# Minibinder variants against a Latilactobacillus YukD family protein

The starting design is an 85-residue minibinder of helices and strands, modelled with the edge of its sheet against a strand of its target, a YukD family type VII secretion protein from Latilactobacillus. All structures and binding outcomes here are computed predictions, and none has been measured in an experiment.

Starting design: SIPEEKEELLEEVTKLFSKYGEVKVIRNEGDKVVIVRVSKKKVDEIAEKLEKILEKYERLYPYIDFFILYVPNTDSAYFFFFLFQ

Target, possibly one domain of the full protein: MVKKTSIAIALQYQTQSFDLQVPRYVTTQRLESLIALNLQQLKIELPQQWRLSLQGKQLRLAPDQLLANYPVSDGDQFIIQEVVENKHDTNQ

Predicted starting complex, target first:
């Protein structure tokens, strides 16, 4: 079996969709940080507080869990959702 | 040593990427990010060569990630190679 360390995903933000190939063996929190750096290079501004969600699947992506631990597949659509209230990490 | 291996890896990745486009290296809170914009047609070739480089640096795997971002409606893609502290 060929070991697959990345997946191809679509990332939806506002009216744009971006195709990414991302590592599977990263936490959700790390993936979010890496996505922010990617979009910053394209001069795309993100909300001050946001999270990833997965369209069409009833999954909550816990920040400290690896993406590889979830049943995600090539072509899955991830959505950047603005977070209105975040009591956990306001200064980090 | 780990710091010496990190420098060697960074040089190899930069050299690889420079064959395909102009390389940008930036710092992000002590981490280094190596970025190149390439033709989408070259992505598989570059990824294969990058994987061969990474095989030599198994001790560094906890410190390494990379992303590929495909720019919509263009022939361009970006490689982002991350080397963490």
């Amino acid at each position: 079996m060929v070991k697959k360390t990345s997946i191809a995903i679509a990332l939806q933000y506002q009216t744009q969709s971006f195709d990414l190939q991302v590592p599977r063996y990263v936490t959700t929190q790390r993936l979010e940080s890496l996505i922010a750096l990617n979009l910053q290079q394209l001069k795309i501004e993100l909300p001050q507080q946001w999270r990833l969600s997965l369209q069409g699947k009833q999954l909550r992506l816990a920040p400290d869990q690896l993406l590889a631990n979830y049943p995600v597949s090539d072509g899955d659509q991830f959505i950047i959702q603005e977070v209105v209230e975040n009591k956990h990490d306001t200064n980090q | 040593s780990i710091p010496e291996e990190k420098e060697e890896l960074l040089e190899e990745v930069t050299k690889l990427f420079s064959k395909y486009g102009e390389v940008k290296v930036i710092r992000n809170e002590g981490d280094k990010v190596v970025i190149v914009r390439v033709s989408k047609k070259k992505v598989d070739e570059i990824a294969e060569k990058l994987e061969k480089i990474l095989e030599k640096y198994e001790r560094l795997y906890p410190y390494i990630d990379f992303f590929i971002l495909y720019v919509p409606n263009t022939d361009s893609a970006y490689f982002f190679f991350f080397l963490f502290q």

The binder's third strand pairs with the target through backbone hydrogen bonds, from Ile68 to target Gln21 and from Tyr70 to target Asp19. Binder Phe67 and Leu69 fit between that target strand and a helix carrying Leu34, Asn38 and Leu42. From the binder's fourth strand, Tyr78, Phe80, Phe82 and Phe84 line up along the same helix. At one end of the paired strands, binder Asp65 forms a salt bridge with target Arg30, and at the other, binder Pro72 rests on target Phe18. Each mutant is made from, and compared with, the best design so far, called the baseline.

1. Given Glu51→Asp, the binder is predicted to bind the target more readily. Glu51, in the binder's second helix, has no lasting contact with the target. Asp51 lies against target Met1 and Val2 and forms a hydrogen bond with the Val2 backbone. The charge is the same and the side chain is one methylene shorter, so the gain probably comes from holding the carboxylate at a better distance from the target's N-terminus. This mutant becomes the baseline.

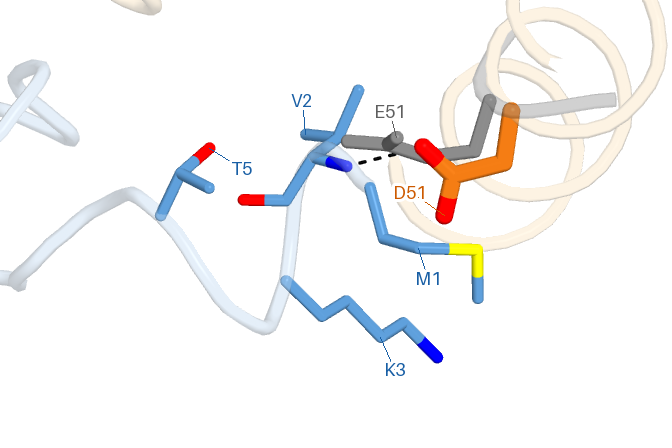
Binder Glu51→Asp beside target Met1, Val2, Lys3 and Thr5, with the old side chain in gray, the new one in orange and the target's residues in blue. Dashes in these pictures mark polar contacts in a single prediction; the description keeps to bonds found in a majority of the models.

2. Carrying Phe67→Trp, the binder is greatly impaired in predicted binding relative to the baseline. There, Phe67 reaches from the third strand into a mostly hydrophobic pocket formed by target Leu20, Val22, Leu34, Ile35 and Asn38. The mutant cannot be placed reliably on the target, so its contacts are unknown. A plausible reading is that the larger indole does not fit while the strands stay paired. Phe67 stays in the baseline.

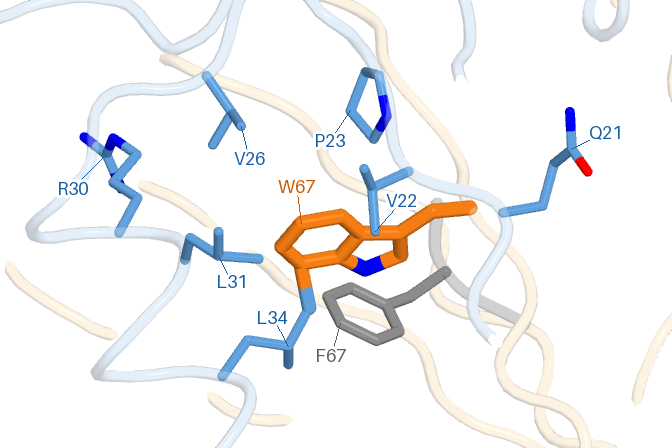
Binder Phe67→Trp among target residues including Val22, Pro23, Leu31 and Leu34.

3. In silico, Ile68→Leu should leave affinity for the target about the same. Either residue on the third strand lies against target Gln21 and makes the backbone hydrogen bond with it. The two side chains are aliphatic isomers, which may be why one can stand in for the other. Binder Leu54 also comes into contact with target Met1, to no evident benefit. The baseline keeps Ile68.

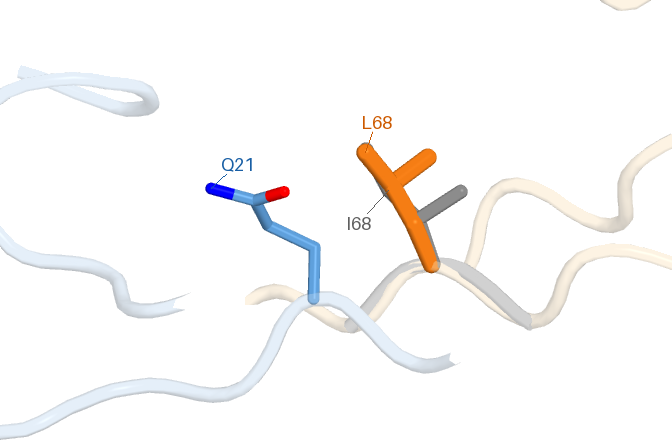
Binder Ile68→Leu next to target Gln21.

4. With Ala47→Arg, the binder is expected to grip the target worse. Ala47, in the second helix, only grazes target Val2, whereas arginine reaches far enough to form hydrogen bonds with target Ser6 and Gln21. Meanwhile binder Asp51, one helical turn away, loses its contact with Met1 and its bond to the Val2 backbone. The new bonds apparently do not repay what the long side chain disturbs, and the mutation is dropped.

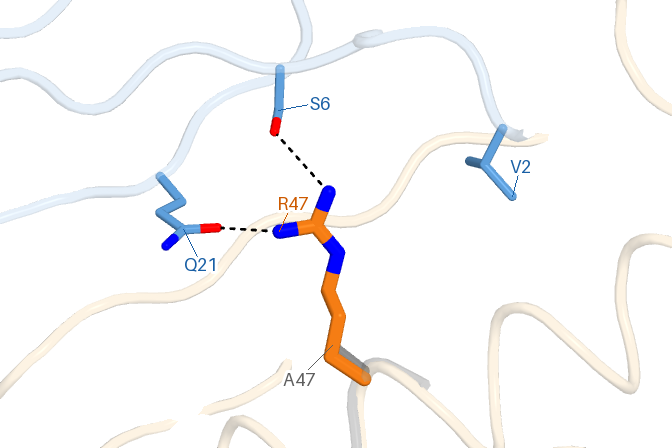
Binder Ala47→Arg with target Val2, Ser6 and Gln21.

5. The binder is changed by Glu22→Lys, with essentially no net effect on computed binding. Position 22 is in a binder loop, and neither side chain keeps up any contact with the target. Even a charge reversal seems to matter little this far from the interface. The baseline is unchanged.

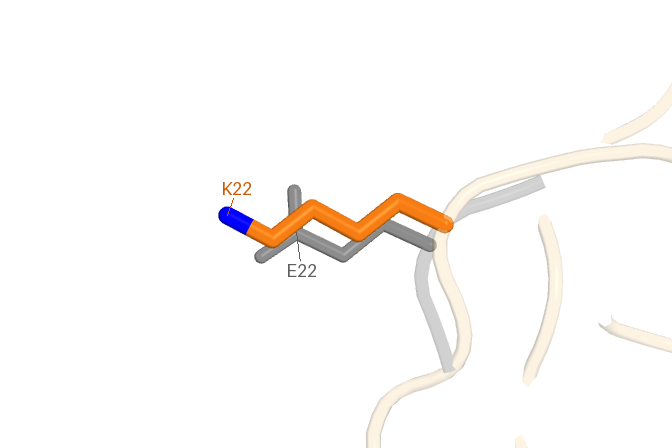
Binder Glu22→Lys, with no target residue near enough to be drawn.

6. Against the baseline, the Leu69→Glu mutant loses on predicted affinity. Leu69, on the third strand, touches target Leu20, Asn38 and Leu42, and glutamate keeps only Leu20. Binder Pro72 also comes off target Phe18, while new contacts form from binder Ile26 to target Gln41 and from binder Asp65 to target Leu34. The likely cost is a polar group placed between two target leucines, where it gives up water and gets little in return. Leu69 is retained.

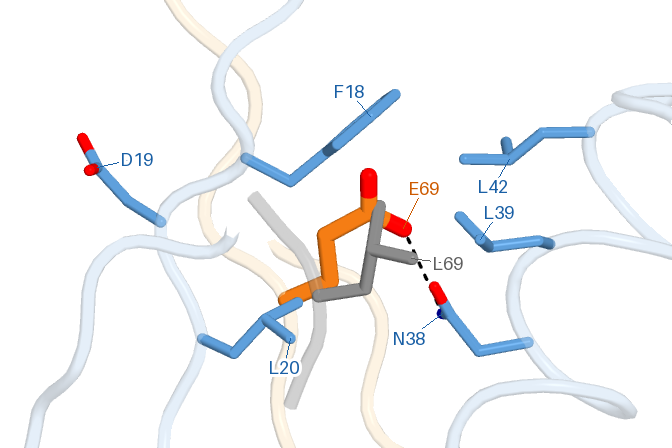
Binder Leu69→Glu among target residues including Phe18, Leu20, Asn38 and Leu42.

7. Given Asp51→Leu, the binder is predicted to bind the target less readily. Leucine still reaches target Val2 from the second helix, but the Met1 contact and the hydrogen bond to the Val2 backbone are gone. Binder Phe67 also loses touch with target Leu20. Taken with the first mutant, this suggests that the position rewards a short side chain that accepts a hydrogen bond, and that hydrophobic contact is no substitute. Asp51 stays.

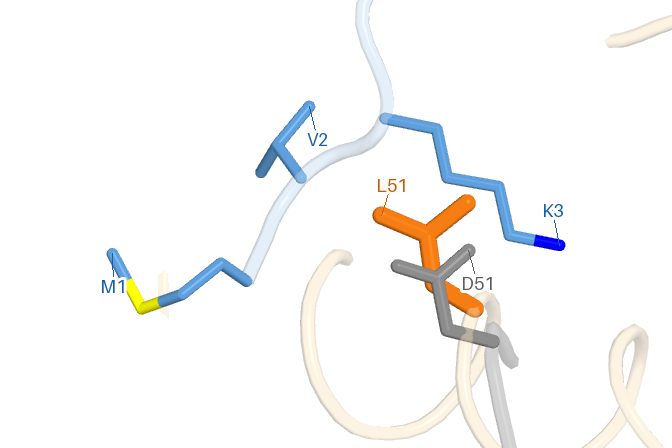
Binder Asp51→Leu beside target Met1, Val2 and Lys3.

8. Carrying Leu69→Gln, the binder is severely impaired in modelled binding compared with the baseline. Glutamine touches the same target residues as leucine, namely Leu20, Asn38 and Leu42, so the contacts alone do not explain the loss, or why it exceeds that of glutamate. Since both the neutral amide and the acid fare poorly, the trouble is probably buried polarity in general, whether charged or not. The mutation is not carried forward.

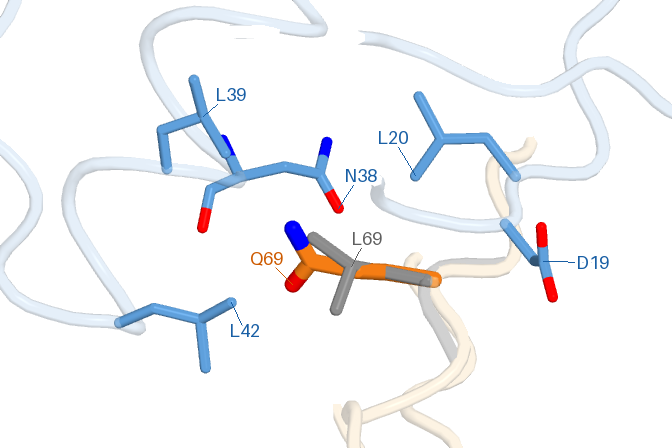
Binder Leu69→Gln with target Asp19, Leu20, Asn38, Leu39 and Leu42.

9. In silico, Val71→Phe should lower affinity for the target sharply. Val71, in the loop after the third strand, makes only glancing contact with target Leu42. Phenylalanine presses against both Phe18 and Leu42 of the target, which on contacts alone would look like a gain. The ring may crowd the end of the paired strands or strain the loop, although no lost contact confirms this. The baseline keeps Val71.

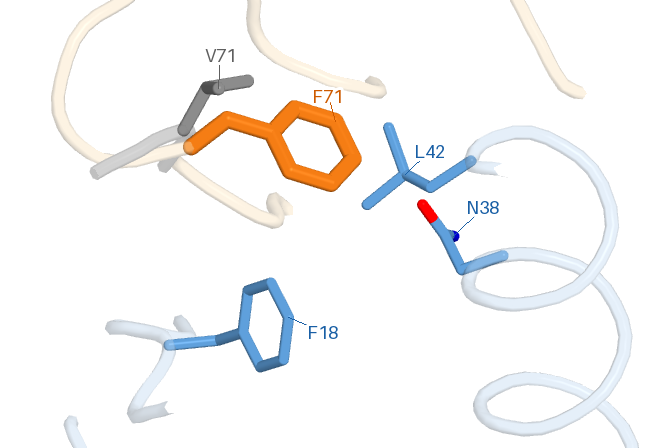
Binder Val71→Phe near target Phe18, Asn38 and Leu42.

10. With Ile68→Glu, the binder is expected to grip the target less well. The backbone hydrogen bond and the packing with target Gln21 both persist, and binder Tyr78 and Phe80 add contacts with target Gln41 and Leu37, respectively. These contacts do not account for the decline. Glutamate is less hydrophobic than isoleucine and less inclined to form a strand, so it may support the pairing less well. Ile68 stays.

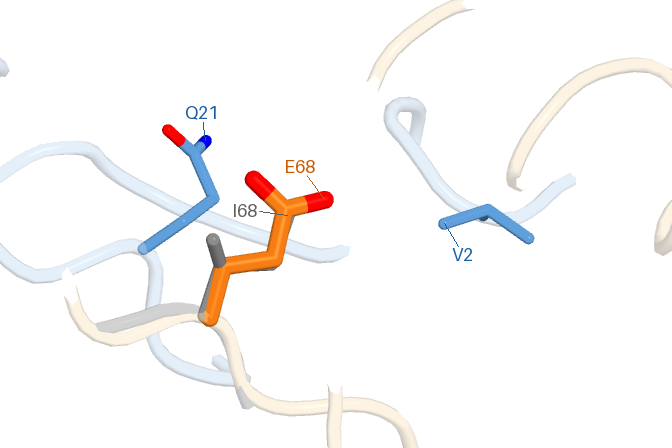
Binder Ile68→Glu with target Val2 and Gln21.

11. The binder is changed by Pro72→Lys, and a large impairment of predicted binding follows. Pro72 sits against target Phe18 in the loop just past the paired strands, while the lysine mutant yields no trustworthy arrangement of the complex. Proline restricts the backbone and offers a compact nonpolar surface to an aromatic ring, and a flexible, charged lysine plausibly gives up both advantages. The mutation is discarded.

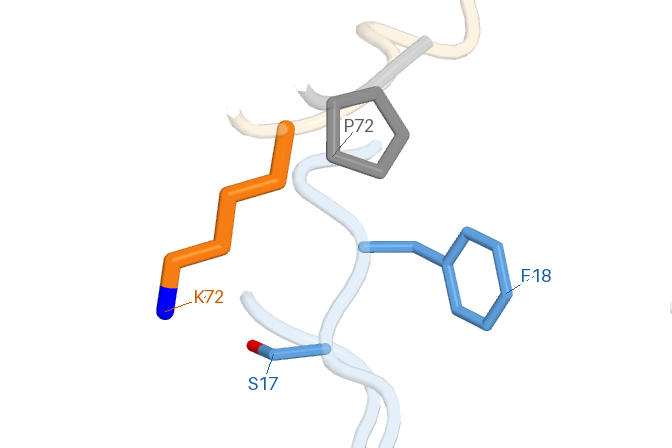
Binder Pro72→Lys beside target Ser17 and Phe18.

12. Against the baseline, the Phe66→His mutant loses heavily on computed affinity. Phe66, on the third strand, lies against target Val2 and Ser6. Histidine leaves both and merely brushes target Pro23, and binder Asp51 loses its whole hold on Met1 and Val2, hydrogen bond included. The phenyl ring appears to position the target's N-terminus for Asp51 in a way that the smaller, more polar imidazole does not. Phe66 is retained.

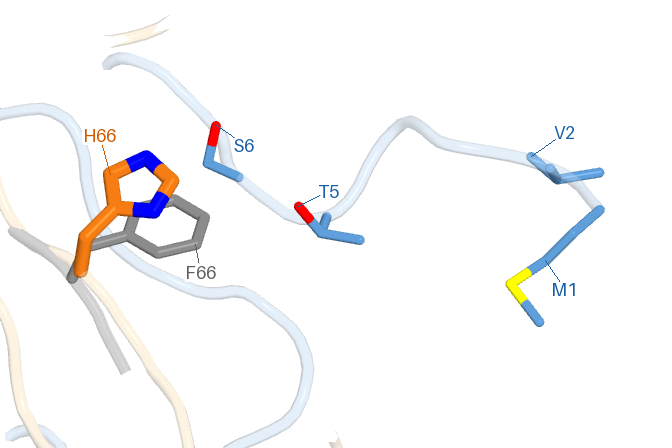
Binder Phe66→His with target Met1, Val2, Thr5 and Ser6.

13. Given Phe80→Tyr, the binder is predicted to bind the target much as before. Either ring on the fourth strand lies against target Asn38 and Gln41, and tyrosine adds a hydrogen bond to Asn38. That bond may simply replace ones that the two groups would otherwise make with water, leaving little net gain. The baseline keeps Phe80.

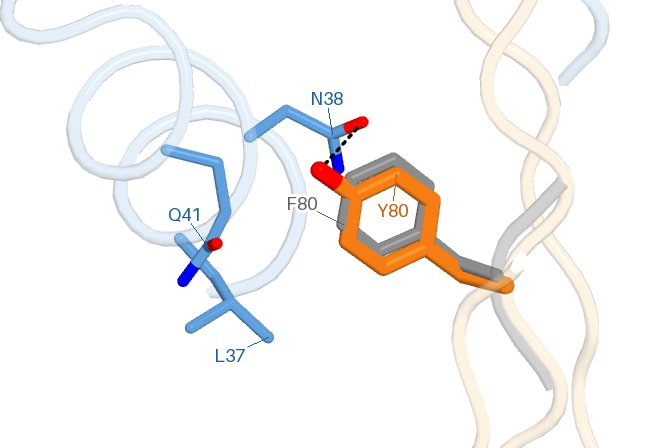
Binder Phe80→Tyr next to target Leu37, Asn38 and Gln41.

14. Carrying Asn28→Tyr, the binder is greatly improved in predicted binding over the baseline. Asn28, on the first strand, has no stable contact with the target. Tyrosine lays its ring on target Ser33 and Leu37 and forms hydrogen bonds with both the side chain and the backbone of Ser33. Nearby, binder Ile26 meets target Leu37, binder Glu29 bonds to Ser33, and binder Asp31 forms a salt bridge with target Arg30. Binder Phe67, Tyr78 and Phe84 lose their respective contacts with target Leu20, Leu42 and Arg30, but engaging more of the sheet with the target helix seems to outweigh this. The mutant, with Tyr28 and Asp51, becomes the baseline.

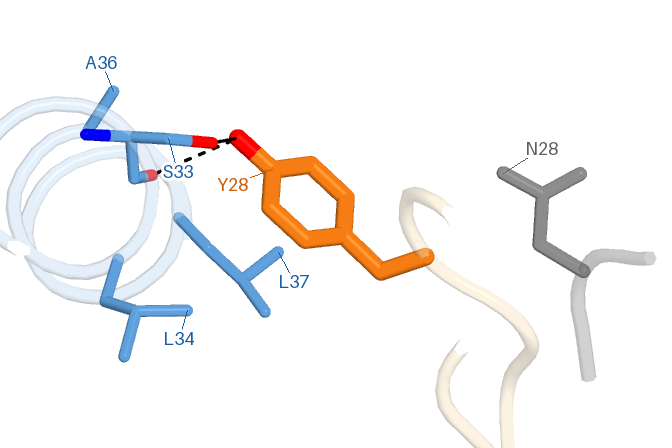
Binder Asn28→Tyr, with the old binder laid onto the new pose, beside target Ser33, Leu34, Ala36 and Leu37.

15. In silico, Ile68→His should lower affinity for the target by a wide margin. Ile68 pairs with and packs against target Gln21, but the histidine mutant has no dependable placement from which to read contacts. With leucine tolerated and glutamate harmful on the previous baseline, this strand position appears to prefer an aliphatic side chain, even though its hydrogen bonding uses only the backbone. Ile68 remains.

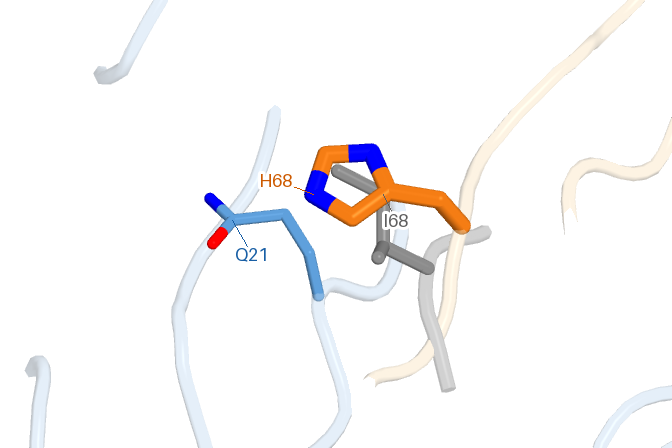
Binder Ile68→His next to target Gln21.

16. With Phe67→Val, the binder is expected to grip the target better. In this baseline Phe67 touches target Val22, Pro23, Leu31, Leu34, Ile35 and Asn38. Valine keeps only Leu34 and Asn38, while binder Tyr78 regains target Leu42, so the extent of contact does not explain the gain. A small, β-branched residue favors strand geometry and may let the sheet settle more easily against the target, a reading that also fits the poor result with tryptophan. Val67 is carried forward.

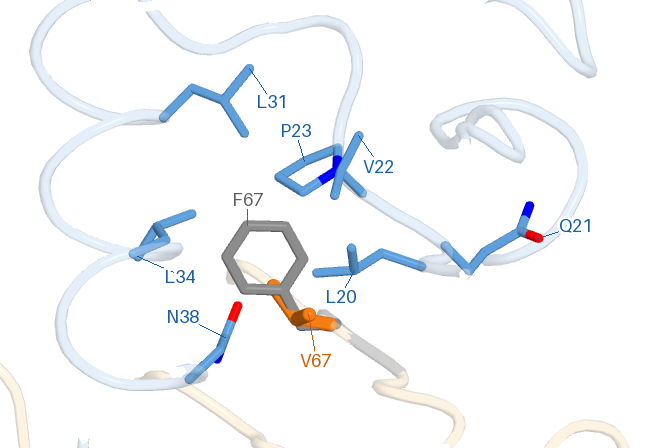
Binder Phe67→Val among target residues including Val22, Pro23, Leu31, Leu34 and Asn38.

The best design of the series is Asn28→Tyr/Glu51→Asp/Phe67→Val. It is predicted to bind far better than the starting design, and its interface is modelled with confidence.

Final design: SIPEEKEELLEEVTKLFSKYGEVKVIRYEGDKVVIVRVSKKKVDEIAEKLDKILEKYERLYPYIDFVILYVPNTDSAYFFFFLFQ

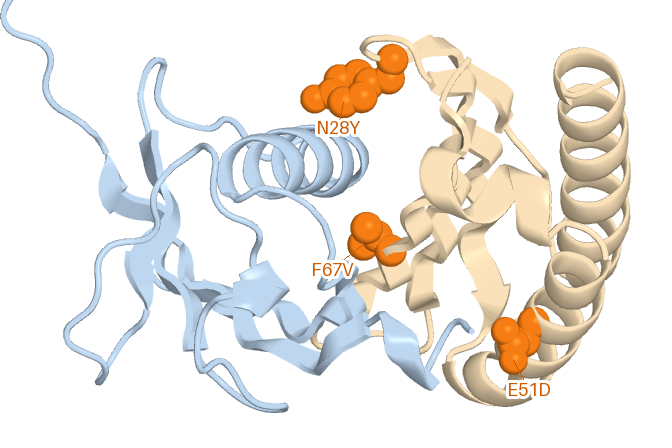
The whole final complex, with the target in pale blue, the binder in pale orange and the side chains of Asn28→Tyr/Glu51→Asp/Phe67→Val as orange spheres.

For this target, the predictions favor a binder strand whose positions 68 and 70 pair with the backbone of target Gln21 and Asp19, supported by nonpolar side chains of the proper size. That means phenylalanine at binder position 66, compact valine at 67, isoleucine or leucine at 68 and leucine at 69, then valine at 71 and proline at 72 in the loop. They also favor an anchor on each flank: a short hydrogen bond acceptor, Asp51, for the target's N-terminus, and an aromatic ring with a hydroxyl, Tyr28, for target Ser33 and Leu37. Aromatic residues at binder positions 78, 80 and 82 cover the target helix, with phenylalanine and tyrosine about equal at 80.

The predictions disfavor polar or charged replacements at binder positions 66, 68, 69 and 72, extra bulk at 67 and 71, and mutations such as Ala47→Arg that separate Asp51 from the target. An added contact or hydrogen bond is not enough by itself to raise predicted affinity.